# Fitting a minibinder to integration host factor alpha

The target is the alpha subunit of integration host factor, a bacterial protein that bends DNA. The site spans its N-terminal helices, a sheet bearing aromatic side chains, and a short C-terminal helix.

The target sequence: MTLTKADIIARVYANGQLTKAEAADSIEESLRLIKEALGSGDEVLVSGFGKWSVRDKNQRRGRNPQTGDPLTLPPRRVVTFRPSRVLKAKIQP

The starting binder, 87 residues in four helices: SPPLSDEEAEEILENILDLLARLSPALARRIRKEIEEMIAGGVSAAQIVENAYLVQMKKGEYDEAEDALLDILIGILEAKDKYLLNQ

A model of the two together, with the target as the first chain:
């Protein structure tokens, strides 16, 4: 089962003195700050766990797998997660 | 290689909490409380970290930075449901 953003907000306010609105604002502010760091090209590192960075994916040529016709894949920005090598080795031997 | 020890996992959780604290001290305090409650309830630190890792690796790439942060929180908070429902 995958928690949604609303599920996370509910768990944050249920265990504390924060109102629901205050919990939502706290999560939204945290989301905004991480967006700004990654959007500026900075990496976000958690030592021992991994790092997140932004990559630009250029416009690419591909094919429709059903027809074989050429198609153009539009450019996009993605956030990639690169795990700590030590952690990966311990979890996925 | 040997499995993730609880000591290693606790260090990783502290590093995650340090990231969260730079974003929002209130959020970090709430997540720390959740982790402490899960551990007191019988979830190991290693189980929490492993779930967070698996959630991140399932996606690998994110179209929005928001989803990457949400997956950190999901991975931590979901461990309670995943590992305590069978008790």
């Amino acid at each position: 089962m995958t928690l949604t953003k609303a599920d996370i907000i509910a768990r944050v306010y249920a265990n504390g003195q924060l109102t629901k609105a205050e919990a939502a604002d706290s999560i939204e502010e945290s989301l905004r700050l991480i967006k700004e760091a990654l959007g500026s090209g900075d990496e976000v590192l958690v030592s021992g766990f991994g790092k997140w960075s932004v990559r630009d994916k250029n416009q690419r040529r591909g094919r429709n797998p059903q027809t074989g016709d050429p198609l153009t894949l539009p450019p996009r920005r993605v956030v990639t997660f690169r795990p700590s090598r030590v952690l990966k080795a311990k979890i996925q031997p | 290689s040997p499995p993730l020890s609880d000591e290693e996992a606790e260090e990783i959780l502290e590093n995650i909490l340090d990231l969260l604290a730079r974003l929002s001290p209130a959020l970090a305090r709430r997540i720390r409380k959740e982790i402490e409650e899960m551990i007191a309830g019988g979830v190991s630190a290693a189980q929490i970290v492993e779930n967070a890792y698996l959630v991140q690796m399932k996606k690998g790439e994110y179209d929005e930075a928001e989803d990457a942060l949400l997956d950190i929180l999901i991975g931590i908070l979901e461990a309670k449901d995943k590992y305590l429902l069978n008790q």

All structures and binding outcomes here come from computation, and none has been measured. Each mutant is built on the best design so far, the incumbent, and its swaps carry forward only if it takes that design's place.

## The target's C-terminal helix and aromatic patch

What do Glu8 to Lys and Glu50 to Asp do to the strength of the complex? They are predicted to weaken it greatly, leaving no reliable pose. In the binder's first helix, Glu8 forms a salt bridge with target Lys90, so reversing its charge probably introduces repulsion. Shortening Glu50 in the third helix may also cost its contact with target Ile91.

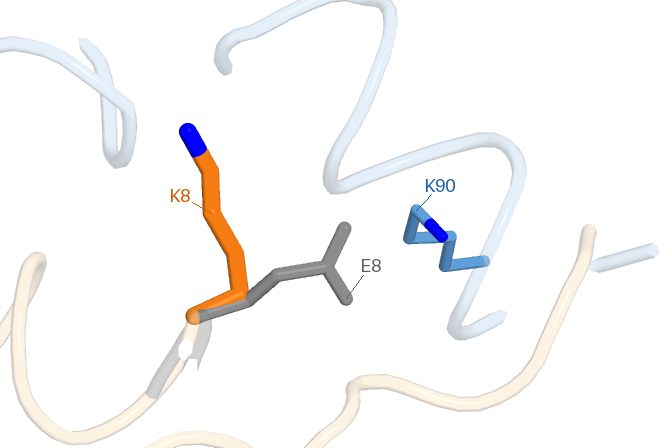
Glu8 to Lys near target Lys90, overlaid on the earlier pose, with the old side chain gray, the new one orange and target residues blue. The close-ups each come from a single predicted structure, whose polar contacts are dashed; a bond that most other predictions lack is treated as absent in the text.

Does the mutant with Gln56 to Met and Ile72 to Trp bind less well than the incumbent? Yes, far less well in the model, which cannot place it with confidence. The binder's Gln56 lies against target Phe49, Trp52 and Phe81 and hydrogen-bonds to that tryptophan, which Ile72 touches from the binder's fourth helix. Methionine would give up the bond, and a bulky new ring could crowd the patch.

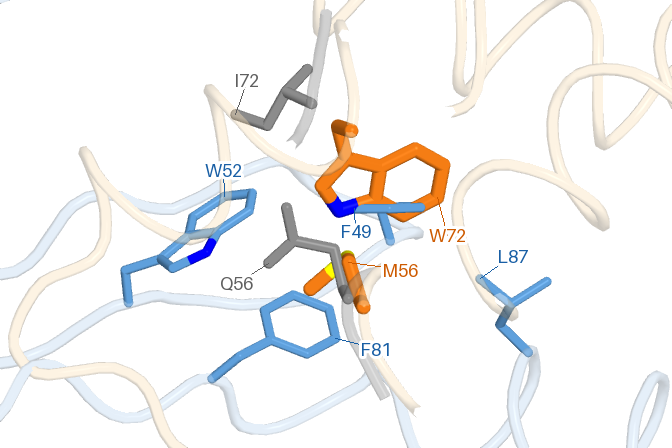
Gln56 to Met and Ile72 to Trp, overlaid on the earlier pose by target Phe49, Trp52 and Phe81.

## Along the target's N-terminal helices

Might Ala26 to Tyr with Lys33 to Ser be expected to bind more poorly? No, it should bind better, and it becomes the incumbent. In the binder's second helix, Ala26 only grazes the target, whereas tyrosine reaches target Val12 and Leu18 and hydrogen-bonds to the valine's backbone. Binder Arg30 also gains a bond to the backbone of target Ala14. The new serine makes no lasting contact, so tyrosine seems the likelier contributor, though the swaps are not tested apart.

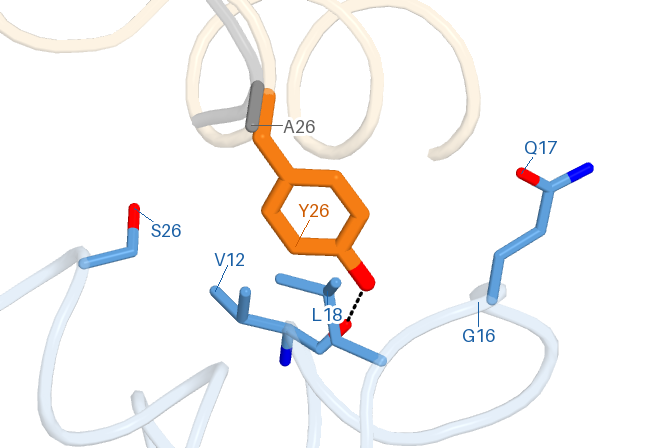
Ala26 to Tyr, with target Val12, Leu18 and Ser26.

Keep or cut Met57 to Gly with Glu78 to Tyr? Cut: predicted binding falls sharply, and no convincing pose emerges. Glycine removes a side chain that rests on target Phe81 and Pro83, and may loosen the binder's third helix. Binder Glu78 only brushes the target's N-terminus, so the tyrosine's part is unclear.

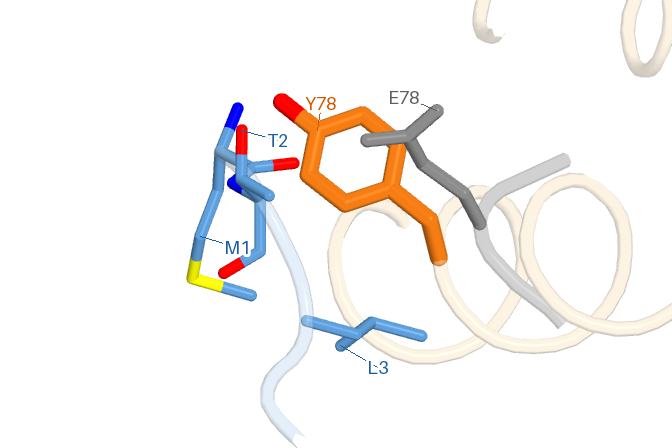
Glu78 to Tyr, overlaid on the earlier pose by target Met1, Thr2 and Leu3.

Could Ser24 to Asn and Glu78 to Leu give the binder a tighter hold? No, the predicted hold is looser. In the loop after the binder's first helix, asparagine keeps serine's hydrogen bond to target Ser26 and adds another to target Ser30. However, binder Leu23 loses its packing against that same Ser30, and the new leucine finds no steady partner. The added bond may not repay the lost packing.

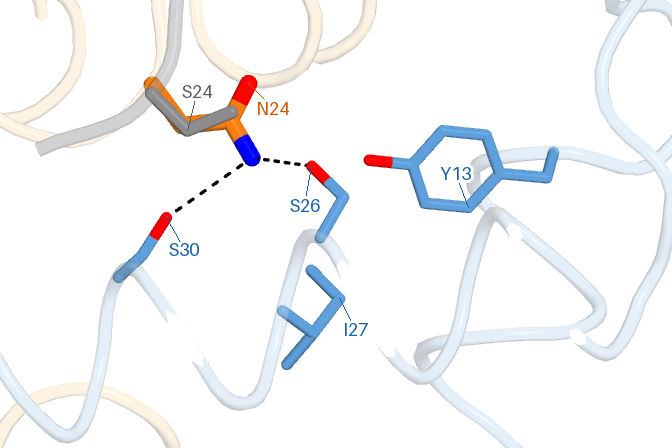
Ser24 to Asn, with target Ser26 and Ser30.

## Around the binder's fourth helix

What do Ile72 to Leu and Ile74 to Ala do to the complex? They strengthen it greatly in the prediction, and both carry forward. Binder Leu72 keeps the contact with target Trp52 and also reaches target Phe49, perhaps because its branch sits farther from the backbone. Alanine gives up most of isoleucine's packing against target Leu3 and Ile8, while binder Leu27 now meets target Ile27. Both new residues favor a helix more than isoleucine does, so either could help.

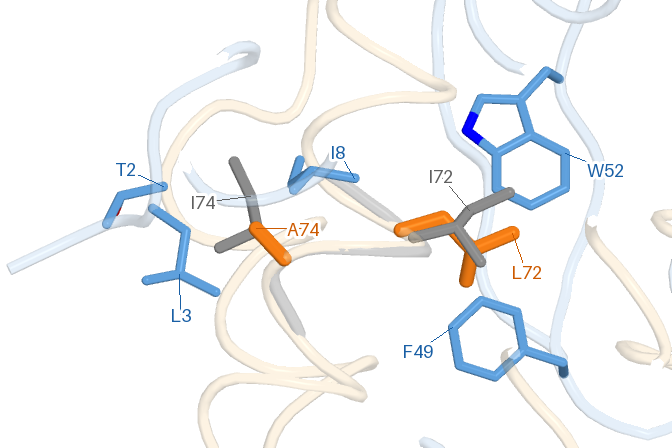
Ile72 to Leu and Ile74 to Ala, with target Leu3, Ile8, Phe49 and Trp52.

Does the mutant with Glu8 to His and Leu77 to Val bind less well? Yes, it is predicted to be much weaker. Histidine still touches target Lys90, but the salt bridge is gone. In the fourth helix, the shorter valine keeps its contacts with target Arg11 but no longer reaches target Ile8. Either loss could matter.

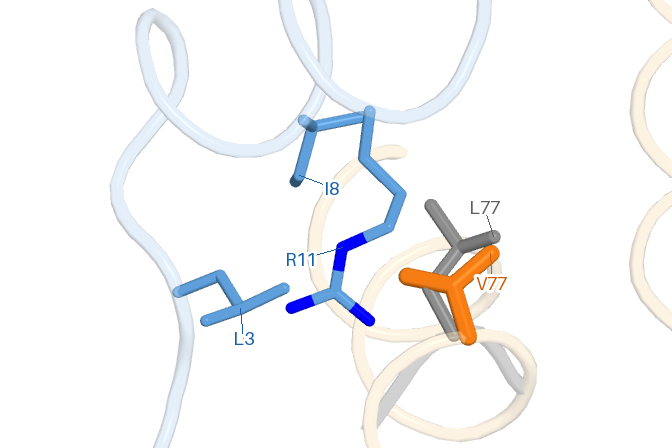
Leu77 to Val, with target Leu3, Ile8 and Arg11.

Should we expect poorer binding from Leu69 to His with Ala74 to Met? Yes, far poorer binding is expected, with no trustworthy pose. Binder Leu69 nestles against target Ser30, Leu31 and Ile34, a largely greasy surface that probably suits polar histidine badly. Methionine replaces an alanine that makes little contact, and its effect cannot be separated out.

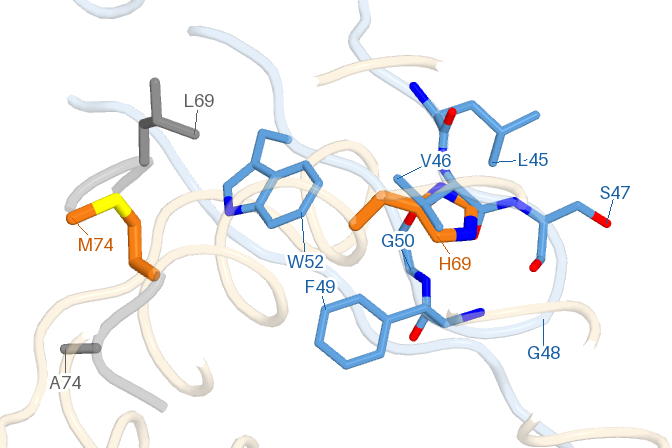
Leu69 to His and Ala74 to Met, overlaid on the earlier pose, with target Val46, Phe49 and Trp52.

What is the call on Leu19 to Met with Leu69 to Phe? Indifferent: computed binding is flat, and the incumbent stays. From the first helix, methionine covers target Val44 and Val46 just as leucine does, while phenylalanine retains target Ser30, Leu31 and Ile34. Both spots appear to accept another hydrophobic side chain with enough reach.

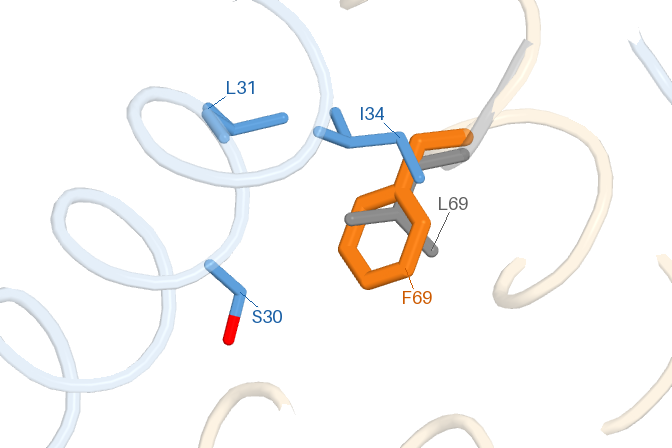
Leu69 to Phe, with target Ser30, Leu31 and Ile34.

## Around the binder's third helix

Could Glu34 to Gln and Glu50 to Leu tighten the hold? No, the modelled hold stays similar. Binder position 34, in the second helix, hardly reaches target Arg11 either way. Leucine leans on target Ile91 as Glu50 does, suggesting that this contact does not need a charge.

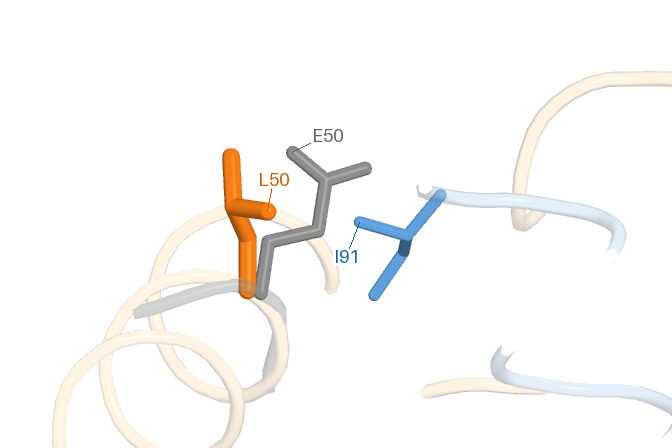
Glu50 to Leu, with target Ile91.

How do Ser1 to Ile and Gln56 to Glu affect the strength of the complex? They are predicted to weaken it, though the contacts do not show why. At the binder's tip, isoleucine touches target Lys90 as well as Ala89, and glutamate keeps glutamine's aromatic neighbours and its bond to target Trp52. One possible cost is burying a negative charge among those rings.

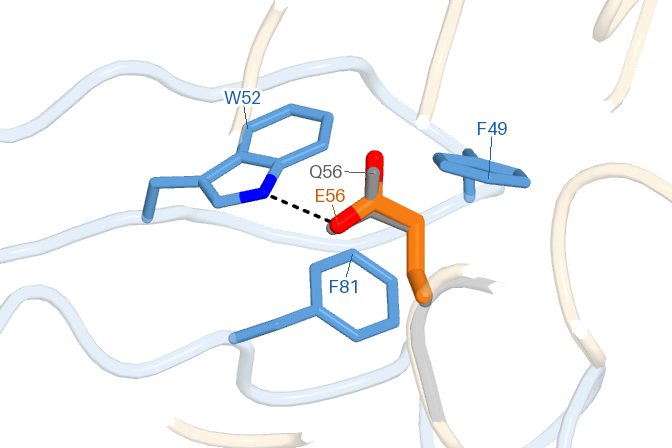
Gln56 to Glu, with target Phe49, Trp52 and Phe81.

Does Tyr53 to Ile with Leu69 to Ile bind less well than the incumbent? Yes, by a wide predicted margin. Binder Tyr53 stretches from target Pro83 along Leu87, Lys88, Ile91 and Gln92. Isoleucine lets go of the far end of that stretch and meets target Phe49 and Phe81 instead, while binder Ile69 loses target Ser30. Branching close to the backbone may fit poorly at either helical position.

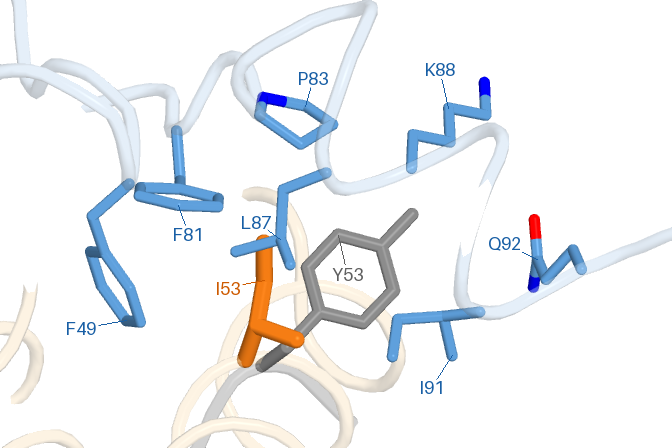
Tyr53 to Ile, with target Phe49, Phe81, Lys88, Ile91 and Gln92.

## The flanks of the interface

Might Tyr26 to Val with Ala74 to Trp bind more poorly? No, predicted binding is similar, so neither swap is kept. Valine gives up tyrosine's bond and packing with target Val12, but touches target Leu18 and Ser26. Tryptophan spreads over target Met1, Leu3 and Ile8, so a gain in one place may offset a loss in the other.

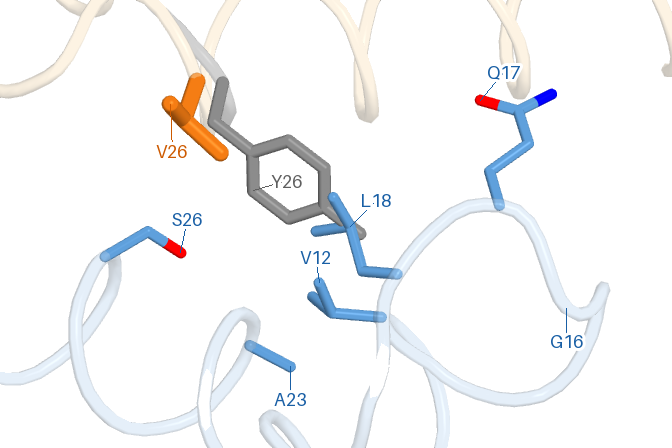
Tyr26 to Val, with target Val12, Leu18 and Ser26.

Keep or cut Asp63 to Ser with Asp81 to Ala? Cut: modelled binding is far worse, and the pose becomes uncertain. The binder's Asp63, in the loop before the fourth helix, pairs with target Arg76, and its Asp81, late in that helix, pairs with target Arg11. Neutral replacements cannot form these salt bridges, a plausible cause, though their separate worth is unknown.

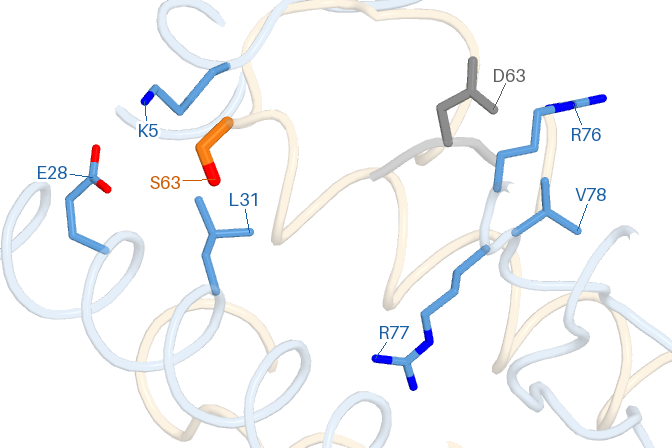
Asp63 to Ser, overlaid on the earlier pose, with target Lys5, Leu31 and Arg76.

Could Ala65 to Trp and Asp81 to Trp give a tighter hold? No, a much looser one is predicted. Early in the binder's fourth helix, Ala65 sits against target Lys35 and Leu38. Tryptophan pushes on toward target Val44, Trp52, Val54 and Val79, and may wedge the partners apart, since binder Tyr26 loses target Val12. The other tryptophan touches target Arg11 but forfeits the salt bridge.

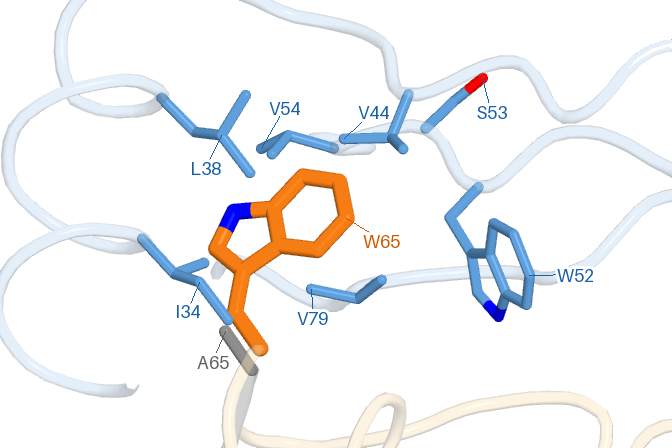
Ala65 to Trp, with target Leu38, Val44, Trp52 and Val79.

What do Tyr53 to Phe and Ala65 to Pro do to the complex? Nothing notable in the prediction, so the incumbent stands. Phenylalanine loses target Gln92 but keeps the rest of tyrosine's partners and adds target Phe49 and Phe81, suggesting that the ring matters more than the hydroxyl. Compact proline, often tolerated near the start of a helix, retains alanine's contacts and adds target Val79.

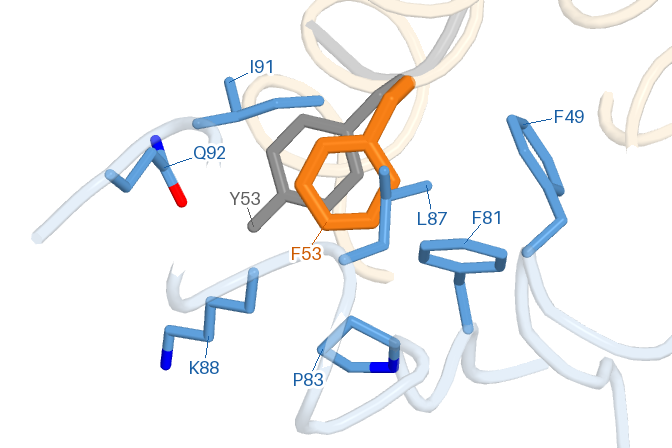
Tyr53 to Phe, with target Pro83, Leu87, Lys88, Ile91 and Gln92.

Does the mutant with Ser24 to Tyr and Arg30 to Val bind less well? No, it is predicted to bind better, and it takes over. Where the loop serine only skims the surface, tyrosine lies across target Asp25, Ser26 and Glu29. In the second helix, valine trades arginine's bonds to the target backbone for packing against target Val12, Asn15, Gln17 and Leu18. Binder Tyr26 loses target Val12, but binder Ser33 and Glu34 gain hydrogen bonds to target Asn15. The whole region seems to settle into a better fit, for which neither swap can take sole credit.

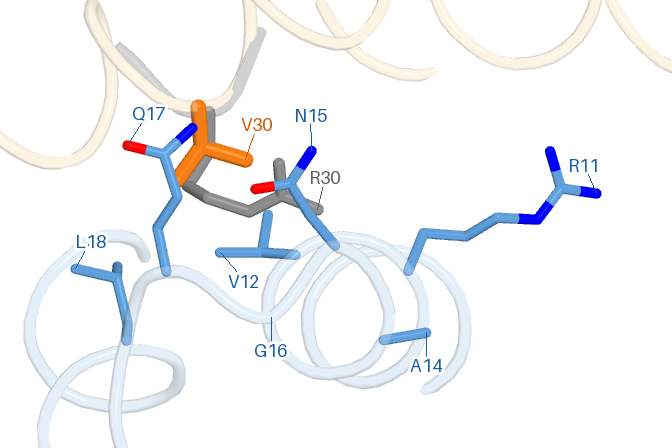
Arg30 to Val, with target Val12, Asn15, Gln17 and Leu18.

## What this target wants from a binder

The best design carries Ser24 to Tyr, Ala26 to Tyr, Arg30 to Val, Lys33 to Ser, Ile72 to Leu and Ile74 to Ala. Its interface is modelled with confidence, and it is predicted to bind far better than the start.

Its sequence: SPPLSDEEAEEILENILDLLARLYPYLARVIRSEIEEMIAGGVSAAQIVENAYLVQMKKGEYDEAEDALLDLLAGILEAKDKYLLNQ

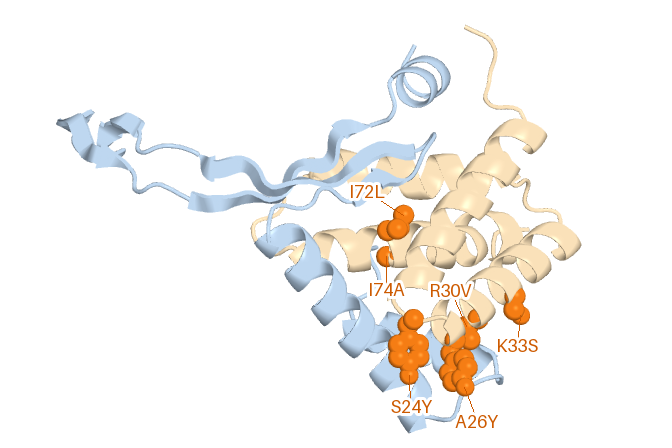
The final complex, with the target pale blue, the binder pale orange and side chains that differ from the start as orange spheres.

Because the swaps come in pairs, lessons about single positions are inferences. At the centre, the predictions favor a binder with an aromatic ring at 53 along the target's C-terminal helix, and neutral Gln56, Met57 and Leu72 around the target's aromatic patch. Binder position 69 suits leucine or phenylalanine, 19 takes leucine or methionine, 77 does well as leucine, and 65 is best kept compact.

Around that core, they favor acidic binder residues at 8, 63 and 81, facing target Lys90, Arg76 and Arg11 respectively. Tyrosines at binder positions 24 and 26 and valine at 30 suit the target's N-terminal helices, while binder positions 34, 50 and 74 allow some variety.

The predictions argue against removing those salt bridges, putting charge at binder position 56 or histidine at 69, stripping the side chain from 57 or the ring from 53, and forcing tryptophan into 65 or 72.